A phenylalanine on one of the target's helices touches two strands of the binder at once, and that is where we begin. The target is a DHHA1 domain-containing protein from Helicobacter pylori, and our starting design is a 70-residue minibinder. All the structures and binding effects that follow are computed, and none is measured.

Target sequence: LVEATQKPSLVFTFKEGVYKGSARSSSNIDLIDALNGVSSLLLGYGGHRQACGLSVGKNNLIALFETLENFDFKVLPFCEKEPPLTLTLKDIDRELLEIIETGEPYGQENPEPLFQAQNLEVIEEKIIKESHQILRFKDKECVKEAIYFNTERFLKAGEKVSAIFSVELDEYSNEPKMFVKSLL

Starting binder: NIGVLIVVIEPDPDGGTKVRVFHDGRETTLRNVTLDSFKRLLAVLAYNFPAFTDDFVEEAIEMFEEFERN

Predicted starting complex, target first:
């Protein structure tokens, strides 16, 4: 059973020594209560329980982040995963790997992101250890390598599929590689 | 504690825009971030961080655009 956390999220921009931010929660978490608790670090703040604005000076930024990270938010909502983000093969690049890294650490309560790609053609396949397939997928613009561990369905060259997958760095090629989780 | 996710848009001293992401005691820095790259970031983060509803994503994009204009 996988549950994602409903962490409050904040976005800041910096200009002239001041970080101006917006904060949201998708749950019954009282953000104003948290901001009241850290108001001595802030230049200003306001808003509603789940949607707030705030400003903090450069010298208090780290203290603010540490305090919010450790704040005892009193309501812990459940989290449901939503459908994987649809990508083209061209979208599977090193920038995507860097973006994926921003959500680390991944684990039971923060699963790695899943993606989907549609209308892929299998152009190469190789079965390894009787249960895994190395694949090359093609869409209109690109070819990408994938691996499908423990598949009960071995794909054949020429087949067209849609897949749900994760993306990781392939240590051998030093390029992004698709790790297929299921077929649609 | 459930913690928070924080995204910080700021100038990179070496030029361009950097975006720092703080999560679970960890900081990751993306450099030379364009609007398109920022939109990709938000789309991926929304998978794990449901506070990034469509409305919040739209606001964050506007904040990036305003930062870039100034």
């Amino acid at each position: 059973l996988v549950e994602a956390t409903q962490k409050p999220s904040l976005v800041f921009t910096f200009k002239e020594g001041v970080y101006k931010g917006s904060a949201r929660s998708s749950s019954n978490i009282d953000l104003i209560d948290a901001l009241n608790g850290v108001s001595s670090l802030l230049l200003g703040y306001g808003g509603h329980r789940q949607a707030c604005g705030l400003s903090v000076g450069k010298n208090n930024l780290i203290a603010l982040f540490e305090t919010l990270e450790n704040f005892d938010f009193k309501v812990l909502p459940f989290c449901e995963k939503e459908p994987p983000l649809t990508l083209t093969l061209k979208d599977i690049d090193r920038e995507l790997l860097e973006i994926i890294e921003t959500g680390e650490p991944y684990g039971q309560e923060n699963p790695e992101p899943l993606f989907q790609a549609q209308n892929l053609e299998v152009i190469e396949e190789k079965i390894i250890k009787e249960s895994h397939q190395i694949l090359r997928f093609k869409d209109k613009e690109c070819v990408k390598e994938a691996i499908y561990f423990n598949t009960e369905r071995f794909l054949k060259a020429g087949e067209k599929v849609s897949a749900i997958f994760s993306v990781e760095l392939d240590e051998y090629s030093n390029e992004p590689k698709m790790f297929v989780k299921s077929l649609l | 504690n459930i913690g928070v996710l924080i995204v910080v848009i700021e100038p990179d001293p070496d030029g361009g825009t950097k975006v720092r992401v703080f999560h679970d005691g960890r900081e990751t820095t993306l450099r030379n971030v364009t609007l398109d790259s920022f939109k990709r970031l938000l789309a991926v983060l929304a998978y794990n961080f449901p506070a990034f509803t469509d409305d919040f994503v739209e606001e964050a994009i506007e904040m990036f655009e305003e930062f870039e204009r100034n």

That phenylalanine is the target's F65. Beside it, the binder's first strand pairs with a target strand through backbone hydrogen bonds, while two binder helices cover neighboring surfaces. Each step makes one mutation in the template, our best design so far.

## Step 1: P50R

We start with P50R, in the loop between the binder's helices, and predicted binding is unchanged. Proline rests against the target's Q6. Arginine instead touches K81, hydrogen-bonds to the backbone of E80 and makes a backbone pairing with K7. Losses near the binder's N-terminus may offset these gains. The template stays.

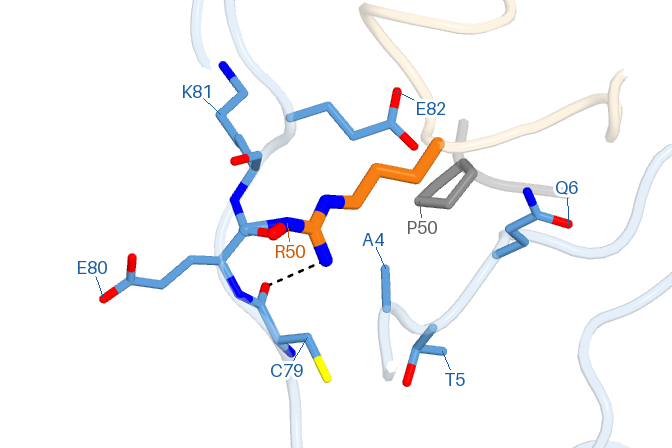
P50R near the target's Q6, E80 and K81, with the old side chain gray, the new one orange and target residues blue. These views use one predicted model apiece and draw its polar contacts as dashes; only those that persist from model to model count as bonds in the text.

## Step 2: F56W

F56W, in the binder's second helix, has a neutral predicted effect. Phenylalanine lies across the target's S9 to V11 and S22 to R24. The larger tryptophan keeps most of that footprint but loses S22 and A23, so extra bulk seems to buy nothing. We keep phenylalanine.

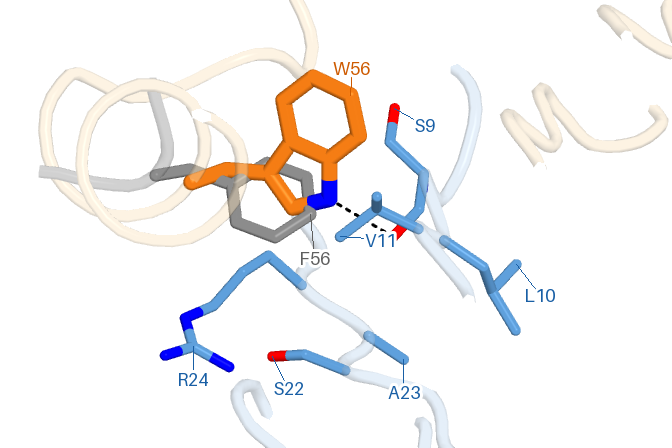
F56W with the target's S9 to V11 and S22 to R24.

## Step 3: N48I

With N48I, in the binder's first helix, predicted binding holds steady. Asparagine hydrogen-bonds to the target's N110 and the backbone of P111, whereas isoleucine leans on Y106 and P113. Polar and nonpolar contacts appear to trade evenly, and asparagine remains.

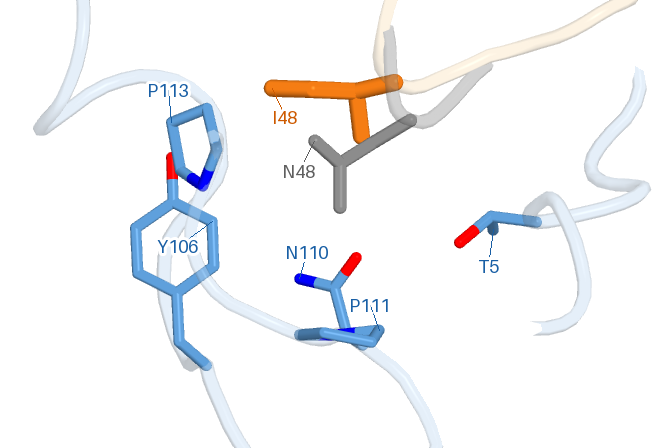
N48I among the target's Y106, N110, P111 and P113.

## Step 4: I6F

I6F, on the binder's first strand, is predicted to stabilize the complex. Isoleucine touches the target's L10, F12 and F65. Phenylalanine keeps these and also reaches L61, L64 and L68, plausibly filling more of the hydrophobic space between the target's strand and helix. This becomes the template.

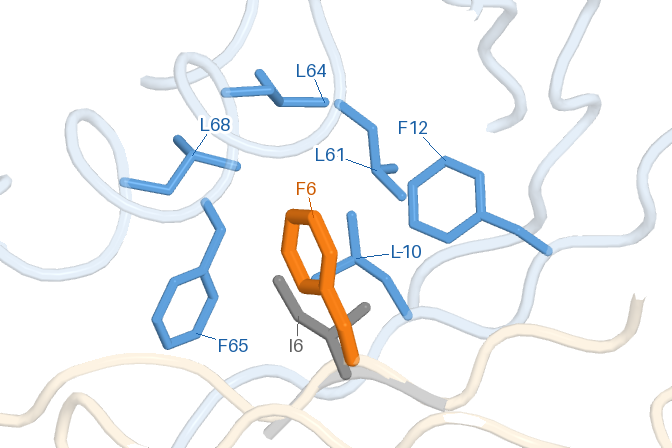
I6F with the target's L10, F12, L61, L64, F65 and L68.

## Step 5: F56N

Back in the second helix, F56N leaves predicted binding where it was. The small, polar asparagine gives up the target's S9, V11, S22 and A23, retaining only R24. The ring's broad footprint is apparently dispensable, but removing it gains nothing, so it stays.

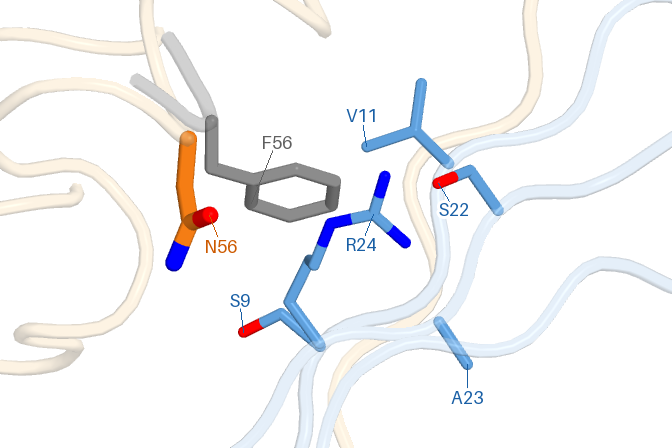
F56N beside the target's S9, V11, S22, A23 and R24.

## Step 6: L5R

For L5R, on the first strand, the predicted effect is strongly negative. Backbone bonds to the target's P8 and L10 survive, but arginine abandons leucine's contact with S9 and hydrogen-bonds to the backbone of T102. The binder's N1 and I2 also lose contacts. A long, charged side chain probably fits poorly in this enclosed spot, and we keep leucine.

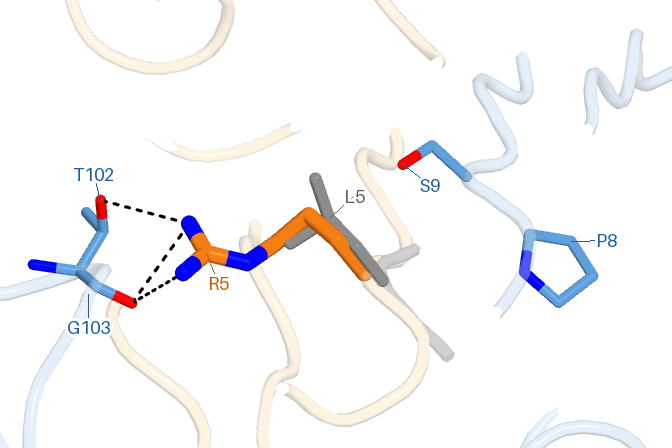
L5R near the target's P8, S9, T102 and G103.

## Step 7: F22I

F22I, on the binder's second strand, is predicted to bind about as well as the template. Phenylalanine meets the target's L61, I62 and F65, while isoleucine reaches only F65. That remaining hydrophobic contact may suffice. The template is unaltered.

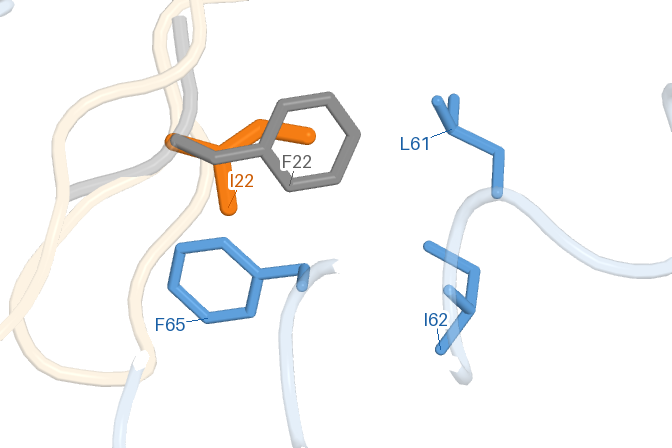
F22I against the target's L61, I62 and F65.

## Step 8: T28S

On the third strand, T28S makes no real difference to predicted binding. Both side chains touch the target's T102, suggesting that threonine's extra methyl group contributes little. We stay with threonine.

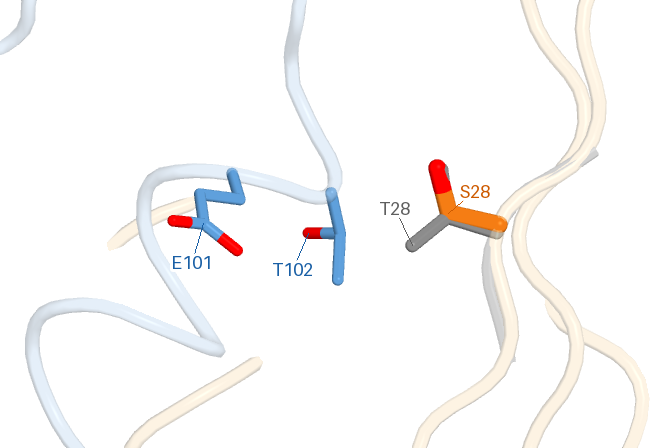
T28S next to the target's E101 and T102.

## Step 9: F6E

Next comes F6E, and predicted binding is essentially unchanged. Glutamate keeps the target's L10 and F65 but loses F12, L61, L64 and L68. Placing a charge among hydrophobic residues is usually costly, and the contacts don't explain this tolerance. Phenylalanine stays, though our space-filling explanation for it must be incomplete.

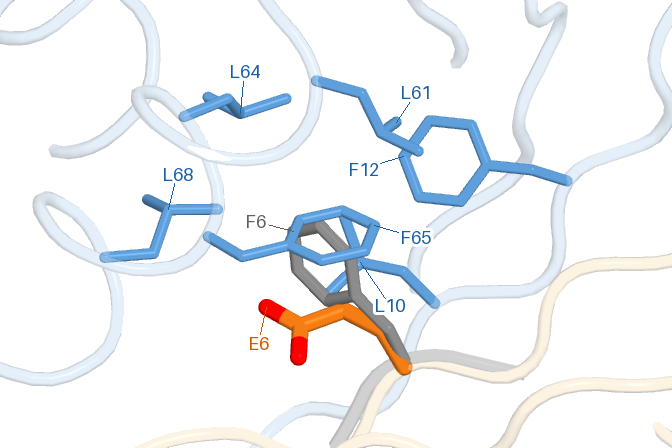
F6E amid the target's L10, F12, L61, L64, F65 and L68.

## Step 10: P50R

We revisit P50R, now with F6 in the binder, and this design is predicted to bind more tightly. Proline's contacts with the target's T5 and Q6 give way to a backbone pairing with T5 and a hydrogen bond to the backbone of E80. Unlike proline, arginine can donate hydrogen bonds, which may secure the loop. The same mutation was neutral earlier, so its value seems to depend on context. It joins the template.

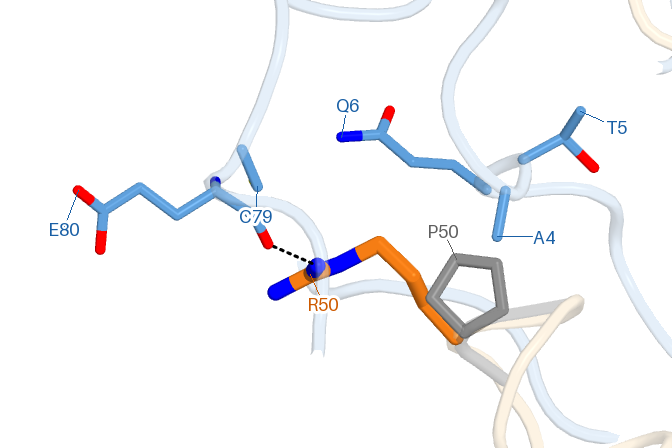
P50R near the target's T5, Q6 and E80.

## Step 11: L5K

L5K, on the first strand, is predicted to destabilize the complex severely. Like arginine, lysine preserves the backbone bonds to the target's P8 and L10 but loses S9. The binder's V4 also parts from the target's F65 and L68. Again a long, positive side chain seems to disturb its neighbors, and leucine is retained.

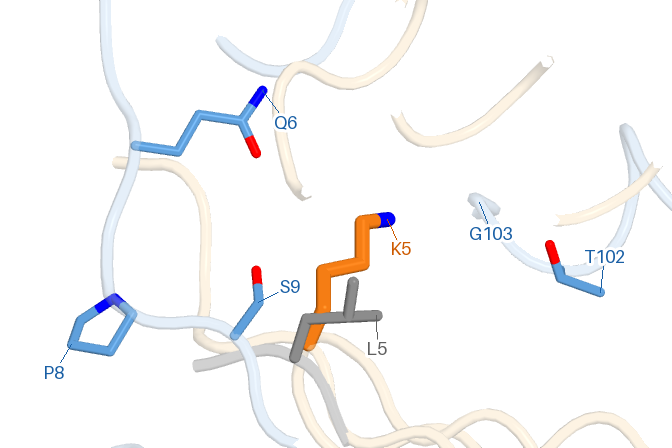
L5K with the target's P8, S9, T102 and G103.

## Step 12: N1S

At the binder's N-terminus, the predicted effect of N1S is negligible. Serine still touches the target's N70, with the hydrogen bond moving from that residue's backbone to the backbone of E69. Either small polar residue seems adequate, and asparagine stays.

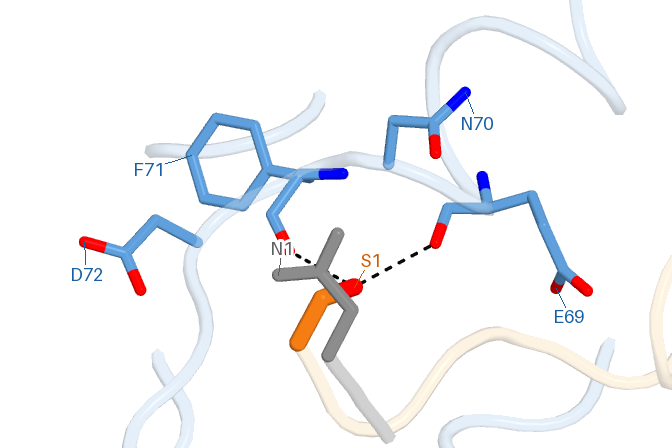
N1S beside the target's E69 and N70.

## Step 13: Y47L

Y47L, in the first helix, neither improves nor reduces predicted binding. Leucine keeps tyrosine's contact with the target's P113 and exchanges P84 for L85. This nonpolar surface appears to accept either shape, so the template stands.

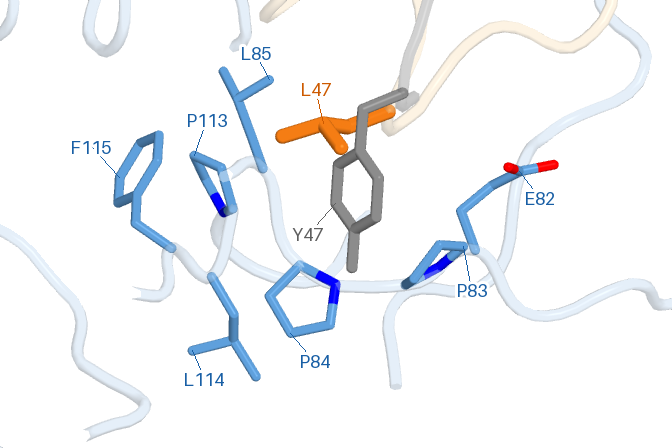
Y47L near the target's P84, L85 and P113.

## Step 14: G3H

With G3H, just before the first strand, predicted binding is reduced. Glycine only grazes the target's K7, P8, E69 and F73. Histidine presses against K7, while the binder's V4 loses the target's F65 and L68. The loop may need glycine's small size or flexibility, and we keep it.

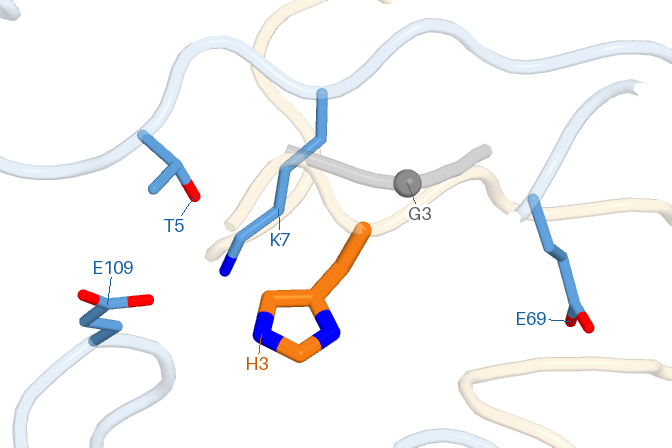
G3H with the target's K7 and E69.

## Step 15: L41Y

L41Y, in the first helix, leaves predicted binding much the same. Leucine and tyrosine both touch the target's I99, and gains and losses elsewhere seem to balance. We keep leucine.

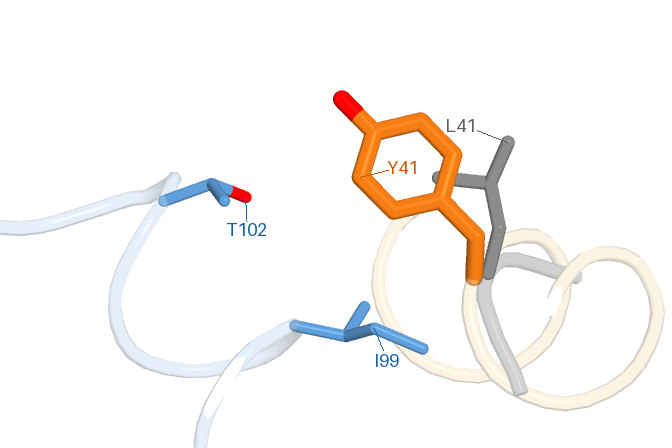
L41Y near the target's I99 and T102, with the old binder laid onto the new pose.

## What the predictions favor

The best design carries I6F/P50R. It is predicted to bind far more tightly than the start, with a confidently modelled interface.

Final binder: NIGVLFVVIEPDPDGGTKVRVFHDGRETTLRNVTLDSFKRLLAVLAYNFRAFTDDFVEEAIEMFEEFERN

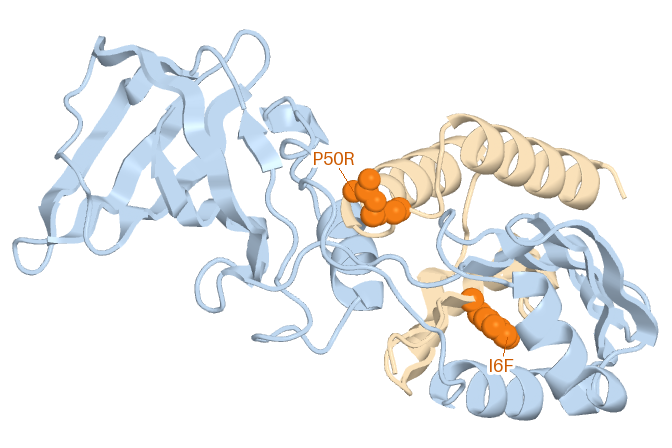
The final complex, with the target pale blue, the binder pale orange and the side chains changed from the start as orange spheres.

The predictions favor a binder whose L5, V7 and I9 pair backbone to backbone with the target's P8 to F14. They prefer leucine at binder position 5 and glycine at 3. At 6, phenylalanine beside the target's F65 does better than isoleucine, although glutamate is unexpectedly tolerated. With that phenylalanine present, they favor arginine at 50, linking the target's T5 and E80.

The binder's R40 and E59 form salt bridges to the target's D93 and E95, and to R24, respectively, but their importance is untested. Binder positions 1, 22, 28, 41, 47, 48 and 56 accept the alternatives tried. What the predictions warn against is histidine at 3 and, above all, arginine or lysine at 5.